Q: What are the two sequences?

A: The target, fibrinogen-like protein 1 from Drosophila bipectinata: MQLPGSDPLKVVCLSDSELGSGWLMIYRKHYNSPKLNRTYEDFDSGFGDLGTDSIPYYFIGLNRLHILTSGMAHEVILTTFPLGRRRCEHFVIGDRREGFKVKSIANCTGDDIWLSPKQGSKFSTFDQDEDGVPGRNLVKEEGFGWWFDPDMSRISHESDHIGVFIRRTG

The starting binder, a nanobody: DVQLQESGGGLVQAGGSLRLSCAASGSILKIPQRGWWRQAPGKEREFVARIRRDGTIELADSVKGRFTISIDSAENTLALQMNRLKPEDTAVYYCFAVYWLPYWGQGTQVTVSS

The two are predicted to dock like this:
């Protein structure tokens, strides 16, 4: 499937007996993987390797995510290993001029996950620090791009896996 | 969904050995990560061992040198060889597999008596 406004990028659609079908993977980081320590331009465009003989990693692209979540209403699931799971509604990501910020995320249920994106948080990479923490770069400390915010600087870094999936609600 | 079933648990004296097995409903070789966690009574589930699809093996410090994780591709099973068992190894041992989502077995009880 080719997503709007982009070069062809492979996608992963997920079905699960508890979660149902129609989930699109947007972010996948495995334990101790350096593969998501990428530039802002890489995160804008998207990247990944879904090969069967490697440890997969993936990001759909911030521009694509903006287009998808602004065009149609979406819900989002965040997963961490071993058991963390959080589901939220009204997930919308801004454009590049807004720092690809979380414009909306609401009605969250499930586990409190330290990585849960907060409304207003901008996307940070090692080469573009938007985490709101003066004198620190949380991406350089954590080794992956994310919607970091000041509260995350005060939390123990226990997550080894990150999975993020979205689905249209309408 | 991946169905997982553990076997091989039981009661053993300290210093003894047990071998746990985990059977999978799909190809265990294709799963990016699979391994074992354990949960002692009243405690949170803790990591024991994993083997990644690229062959990388990781063990918790508390079991390093005593436990070995392996895959039997012919039997499509994951194994955990546990040697020199201690009472503190007493727990329910869970097999796990992680594609895009984690899947867990029902667990098998290991009890190590002093």
């Amino acid at each position: 499937m080719q997503l709007p406004g982009s070069d062809p990028l492979k996608v992963v659609c997920l079905s699960d007996s508890e979660l149902g079908s129609g989930w699109l993977m947007i972010y996948r980081k495995h334990y101790n993987s350096p593969k998501l320590n990428r530039t802002y331009e890489d995160f804008d465009s998207g990247f990944g390797d879904l090969g069967t003989d490697s440890i997969p990693y993936y990001f759909i692209g911030l521009n694509r995510l903006h287009i998808l979540t602004s065009g149609m209403a979406h819900e989002v699931i965040l997963t961490t290993f071993p058991l963390g799971r959080r589901r939220c509604e009204h997930f919308v990501i801004g454009d590049r001029r807004e720092g690809f910020k979380v414009k909306s995320i609401a009605n969250c249920t499930g586990d409190d996950i330290w990585l849960s994106p907060k409304q207003g948080s901008k996307f940070s990479t090692f080469d573009q620090d938007e985490d709101g923490v003066p004198g620190r770069n949380l991406v350089k400390e954590e080794g992956f791009g994310w919607w970091f915010d000041p509260d995350m600087s005060r939390i123990s870094h226990e997550s080894d896996h990150i999975g993020v999936f979205i689905r249209r609600t309408g | 969904d991946v169905q997982l079933q553990e076997s091989g648990g039981g009661l053993v004296q300290a210093g003894g050995s047990l071998r746990l097995s985990c059977a999978a409903s799909g190809s265990i070789l294709k799963i990016p990560q699979r391994g074992w966690w354990r949960q002692a009574p009243g405690k949170e589930r803790e990591f024991v061992a994993r083997i990644r699809r690229d062959g990388t093996i990781e063990l918790a410090d508390s079991v390093k040198g005593r436990f070995t994780i392996s895959i039997d591709s012919a039997e499509n099973t994951l194994a955990l060889q546990m040697n020199r068992l201690k009472p503190e190894d007493t727990a329910v041992y869970y097999c796990f597999a992680v594609y895009w989502l984690p899947y867990w077995g029902q667990g098998t009880q290991v009890t190590v008596s002093s």

Numbering is sequential along each chain, without an antibody scheme. Every structure and binding effect here is a computational prediction, not a measurement.

Q: Where does the binder sit?

A: Its CDR3 lies against the target's strands, with W100 on target V12, L14, M25, R28, L50 and P56, and L101 on target L14, D16, L19 and F165. Binder W37, F96, V98, P102 and W104 gather around target F81. CDR1 and CDR2 meet the target loops carrying H30, Y31 and G51 to P56. This design is the first incumbent, the running best against which each mutant is compared.

Q: What does R53Q+Y99Q do, in CDR2 and CDR3?

A: It gives a predicted loss. Binder R53 hydrogen-bonds to the backbone of target G51, T52 and S54, while glutamine keeps only the T52 bond. Position 99 still bonds to target R28 through its backbone. The weaker hold on the loop may be responsible, though neither edit is isolated.

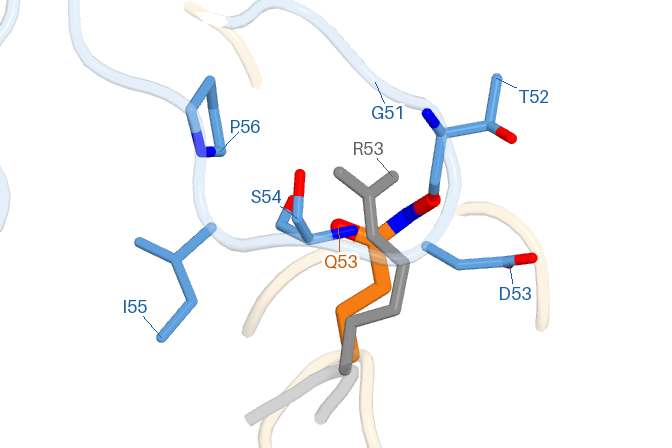
R53Q beside target G51 to P56, with the old side chain gray, the new one orange and target residues blue. Throughout, dashed lines are the polar contacts of just the one model drawn; the discussion ignores those that don't recur across predictions.

Q: And R52Y+R53S, both in CDR2?

A: Predicted affinity hardly moves. Tyrosine gives up the arginine's bond to the backbone of target Y31 but adds packing on target H30, while serine only grazes the loop R53 held. The new packing may offset the lost bonds.

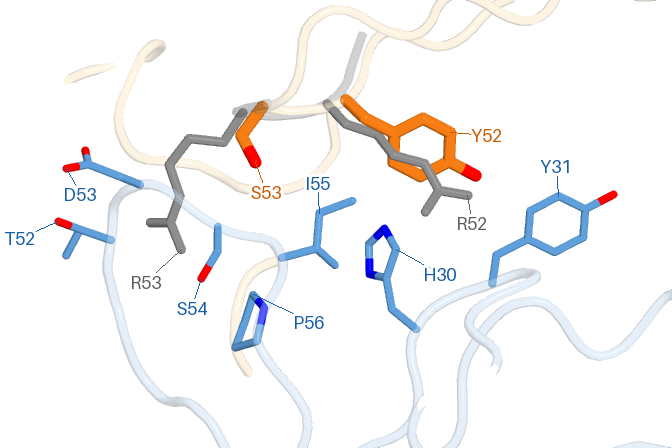
R52Y+R53S near target H30, Y31 and T52 to P56.

Q: What about W100K in CDR3?

A: It brings a large predicted loss, and the binder cannot be placed with confidence. Tryptophan covers a mostly hydrophobic patch. Lysine probably fails to fill it, and would bring a positive charge near target R28.

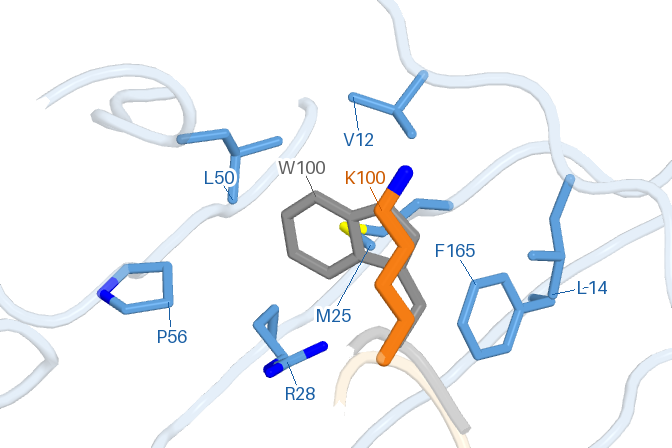
W100K among target V12, L14, M25, R28, L50, P56 and F165.

Q: How does P32L+W100Y fare, in CDR1 and CDR3?

A: It is predicted to destabilize the complex severely, leaving no reliable pose. Binder P32 rests on target H30 and P56, and leucine lacks its rigidity, while tyrosine offers a smaller ring than tryptophan. Either edit, or both, could be responsible.

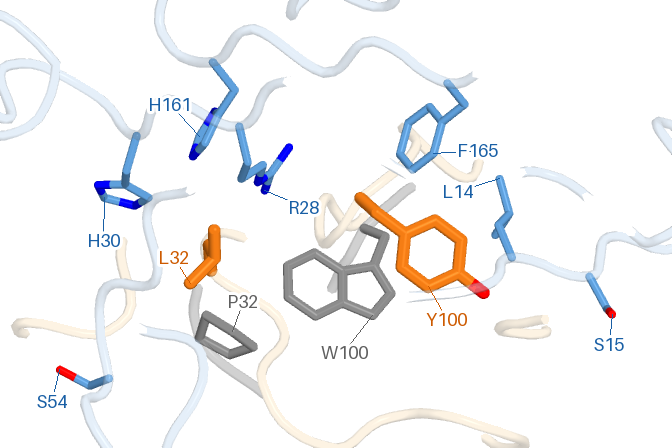
P32L+W100Y near target L14, R28, H30 and F165.

Q: What happens with R50K+Y99R, in CDR2 and CDR3?

A: Affinity is expected to fall. Lysine trades packing on target Y31 for a hydrogen bond to target H30, and binder R52 and R53 lose bonds to the target backbone. R99 keeps its backbone bond to target R28, though the like charges may be unfavorable.

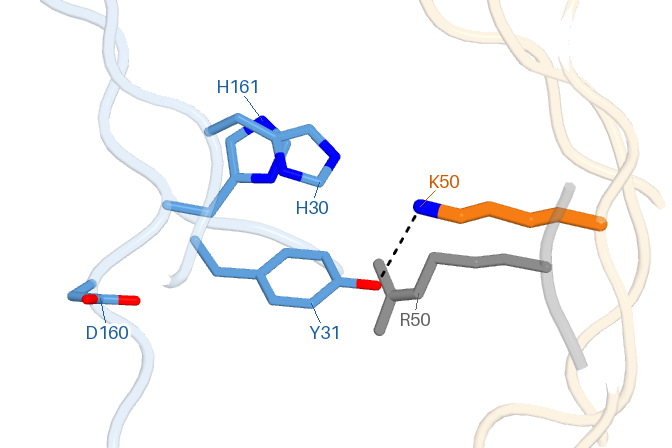
R50K near target H30, Y31, D160 and H161.

Q: And L29S+R52D, in CDR1 and CDR2?

A: This is a predicted gain, and the mutant becomes the incumbent. Binder position 29 makes no steady target contact either way. Aspartate at 52 keeps the packing on target I55 but loses the bond to target Y31, so the contacts don't explain the gain.

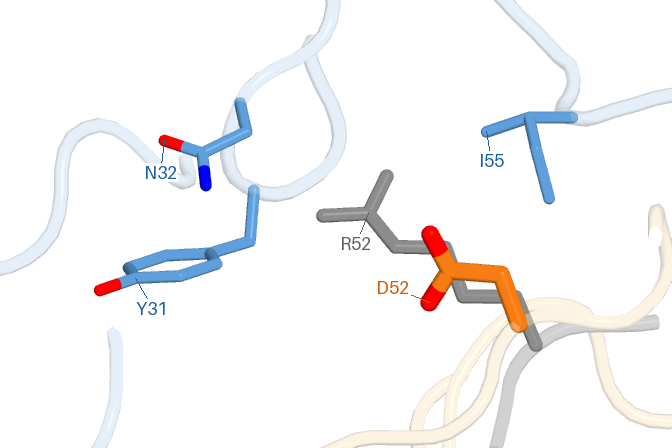
R52D near target Y31, N32 and I55.

Q: What does R50P do in CDR2?

A: It is predicted to be about neutral. Proline packs on target Y31, which the arginine only brushes in this incumbent. Binder F47 gains packing on target Y31 and F81, while binder W37 and V98 lose theirs on target P82 and F81. These shifts seem to cancel.

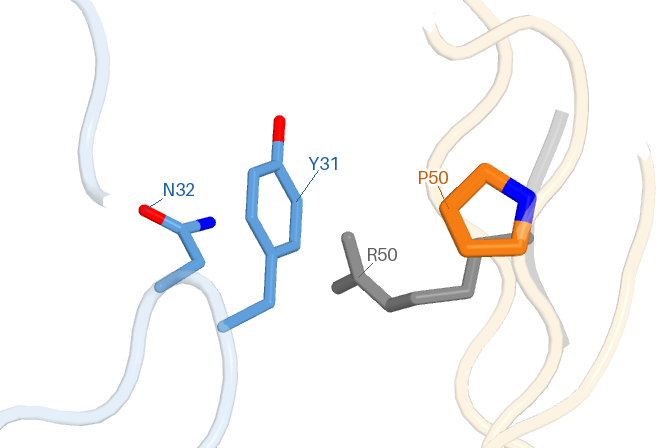
R50P beside target Y31 and N32.

Q: And Y99I in CDR3?

A: Little change in affinity is expected. Tyrosine has only slight contact with target R28, and isoleucine bonds to it through the backbone. The aromatic ring appears dispensable.

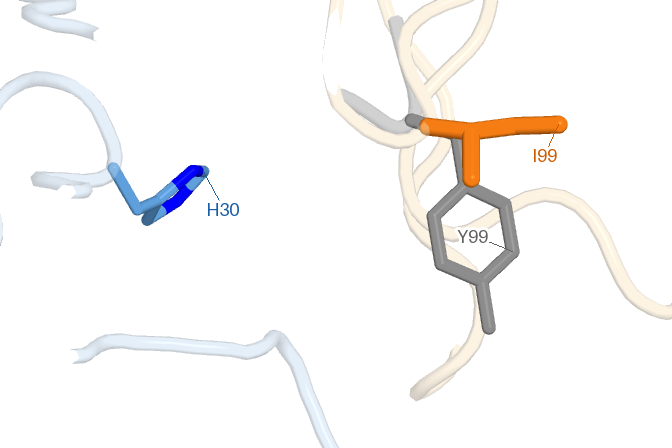
Y99I near target H30.

Q: What about W100D+L101N in CDR3?

A: The predicted loss is large, and no dependable pose emerges. Both original side chains pack against target L14, F165 and their neighbors. Small polar replacements would probably shed water there with little packing in return.

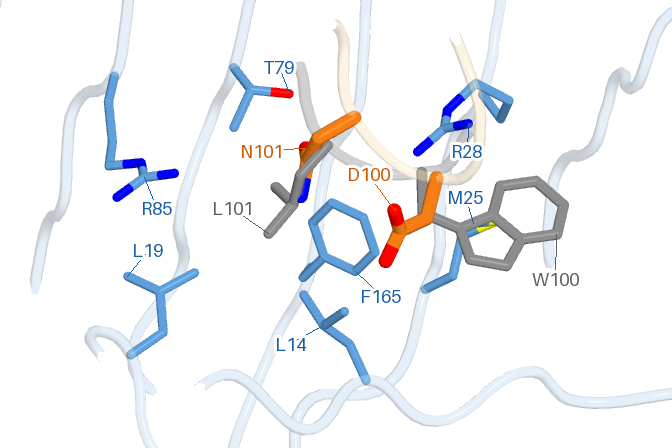
W100D+L101N near target L14, L19, M25, R28 and F165.

Q: How does L101A fare?

A: It is expected to reduce affinity. Leucine touches target L14, D16, L19 and F165, whereas alanine meets only target T79, and binder W100 slips off target P56. A methyl group seems too small for this spot.

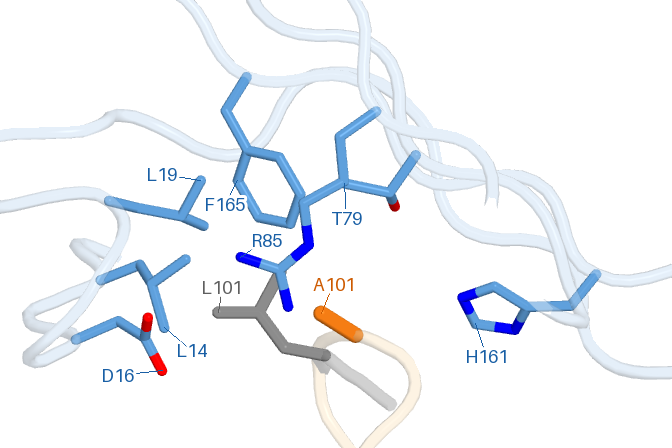
L101A among target L14, D16, L19, T79 and F165.

Q: And Y99A?

A: It is predicted to stabilize the complex, and joins L29S and R52D in the incumbent. Alanine makes the backbone bond to target R28. Isoleucine does so too without benefit, so the bond alone is no explanation. A small side chain may let the loop settle more easily.

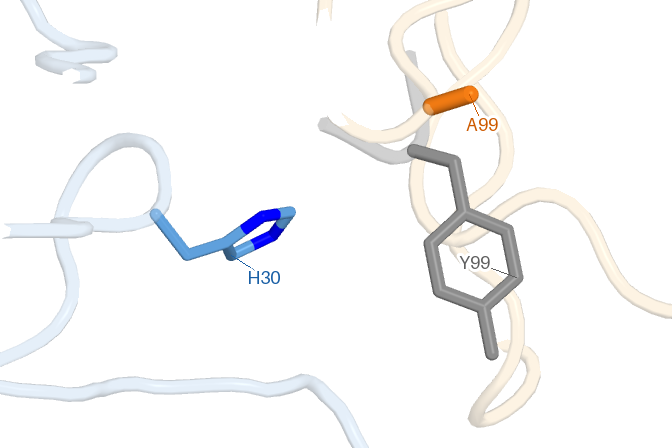
Y99A near target H30.

Q: What does D52R+E58D do in CDR2?

A: The result is a predicted loss. In this incumbent, binder D52 hydrogen-bonds to and packs on target H30, and arginine returns to target Y31 and I55 instead. Position 58 has no steady target contact either way. This fits a preference for aspartate at 52, without isolating it.

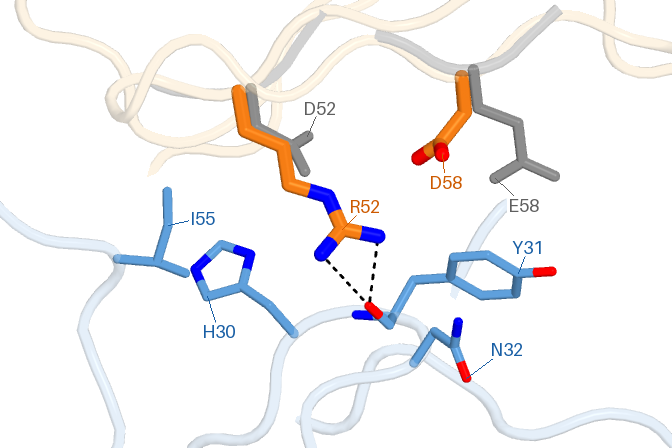
D52R+E58D near target H30, Y31, N32 and I55.

Q: What about E58F?

A: It is predicted to destabilize the complex. Neither side chain holds steady contact with the target, so the effect looks indirect. Binder D52 loses its bond to target H30, and binder D54 and P102 lose packing on target I55 and F81.

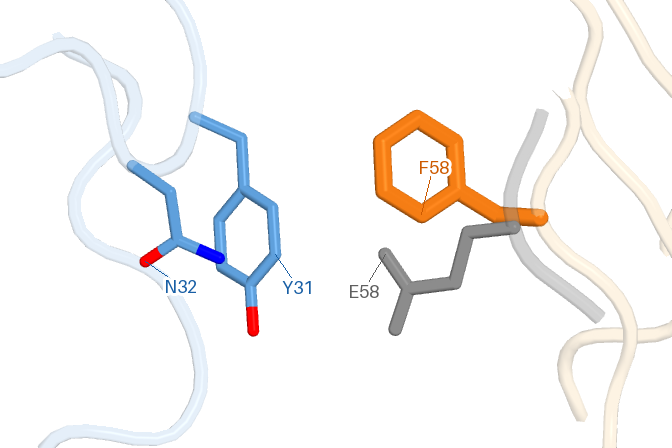
E58F near target Y31 and N32.

Q: And F96L+L101R in CDR3?

A: A sharp drop in affinity is expected. Leucine at 96 still packs on target F81. Arginine at 101 forms salt bridges with target D16 and E18, but leaves target L14 and F165 and sits near the positive target R85. Binder W100 also loses target V12 and M25. The salt bridges apparently cannot make up for the disturbed packing.

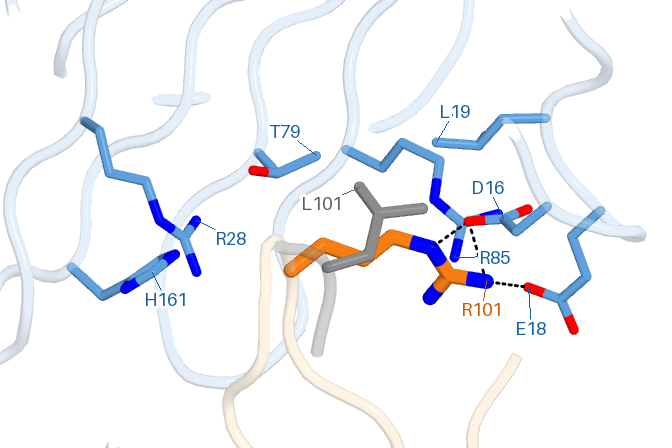
L101R near target D16, E18, L19 and R85.

Q: How does R53F+Y103T fare, in CDR2 and CDR3?

A: It gives a large predicted loss. Phenylalanine packs on target S54 and I55 but cannot supply arginine's hydrogen bonds to the loop backbone. Threonine loses the tyrosine's bond to target D16. Polar contacts vanish in separate parts of the site, and each loss may contribute.

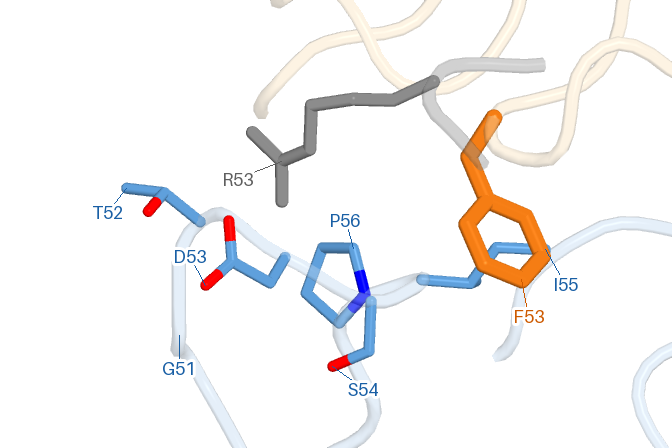
R53F beside target G51 to P56.

Q: What happens with R50K+A99P?

A: The pair is expected to reduce affinity. Lysine still packs on target Y31 and proline keeps the backbone bond to target R28, but binder V98 loses target H161. Proline may constrain CDR3, though R50K appears in both this loss and an earlier one and could contribute.

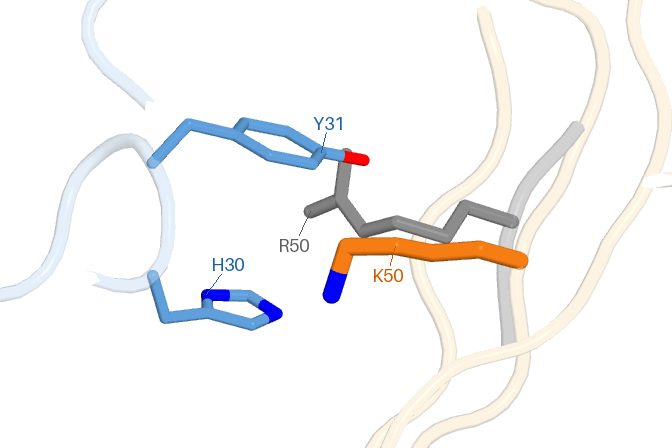
R50K beside target H30 and Y31.

Q: And V98I+W100Y in CDR3?

A: Predicted affinity is roughly unchanged. Isoleucine keeps valine's packing on target F81 and H161. Tyrosine holds target V12, M25, R28 and F165, while giving up target L14, L50 and P56. A smaller aromatic can evidently serve here, which casts suspicion on P32L in the earlier pair, although the surrounding sequence differs.

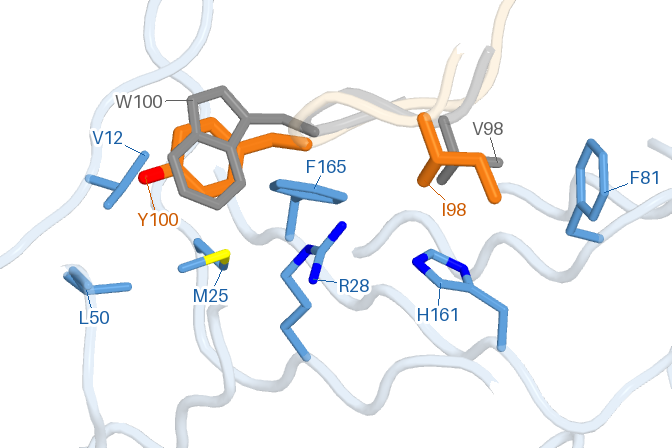
V98I+W100Y near target V12, M25, R28, F81, H161 and F165.

Q: What does E58D+L101I do?

A: It is expected to enhance affinity, and becomes the incumbent. Isoleucine stays on target D16 and F165 but leaves target L14 and L19, while aspartate grazes target Y31. Binder R50 gains a hydrogen bond to target Y31, and binder W100 a backbone bond to target R28. The binder may seat better, but neither edit can be credited alone.

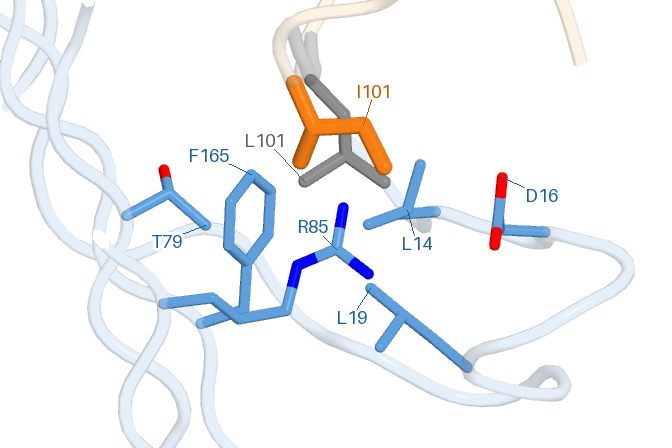
L101I among target L14, D16, L19, T79, R85 and F165.

Q: Which design is best overall?

A: The one carrying L29S+R52D+E58D+Y99A+L101I, with a confidently modelled interface and a large predicted gain over the start: DVQLQESGGGLVQAGGSLRLSCAASGSISKIPQRGWWRQAPGKEREFVARIDRDGTIDLADSVKGRFTISIDSAENTLALQMNRLKPEDTAVYYCFAVAWIPYWGQGTQVTVSS

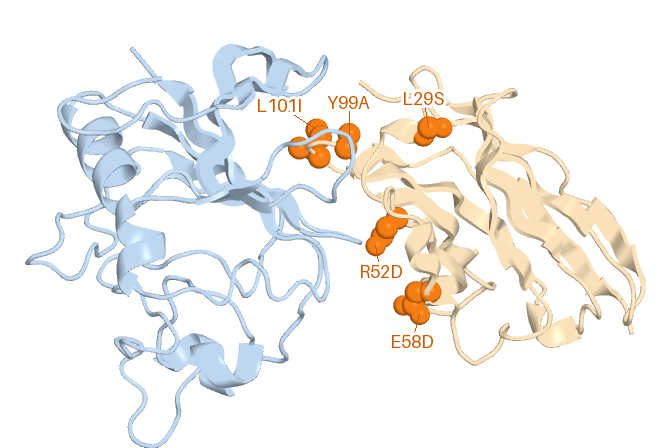
The final complex, with the target pale blue, the binder pale orange and side chains that differ from the start as orange spheres.

Q: What does this target want from a binder?

A: The predictions favor an aromatic side chain at binder position 100, over target V12, M25, R28 and F165, and leucine or isoleucine at 101. Alanine does best among the residues tried at 99, where the backbone makes the bond to target R28. Hydrophobic residues at binder 37, 96, 98, 102 and 104 surround target F81, though most are never varied.

Around this core, the best design keeps binder P32 on target P56, R53 bonded to the backbone of the target's G51 to S54 loop, and Y103 bonded to target D16. Binder R50 and D52 engage target Y31, with D52 also bonding to target H30. Support for these choices comes mostly from paired edits, and R53 can be replaced without predicted cost alongside R52Y.

The predictions argue against charged or small polar residues at 100 and 101, alanine at 101, phenylalanine at 58, and removing the hydrogen bonds of R53 and Y103 together.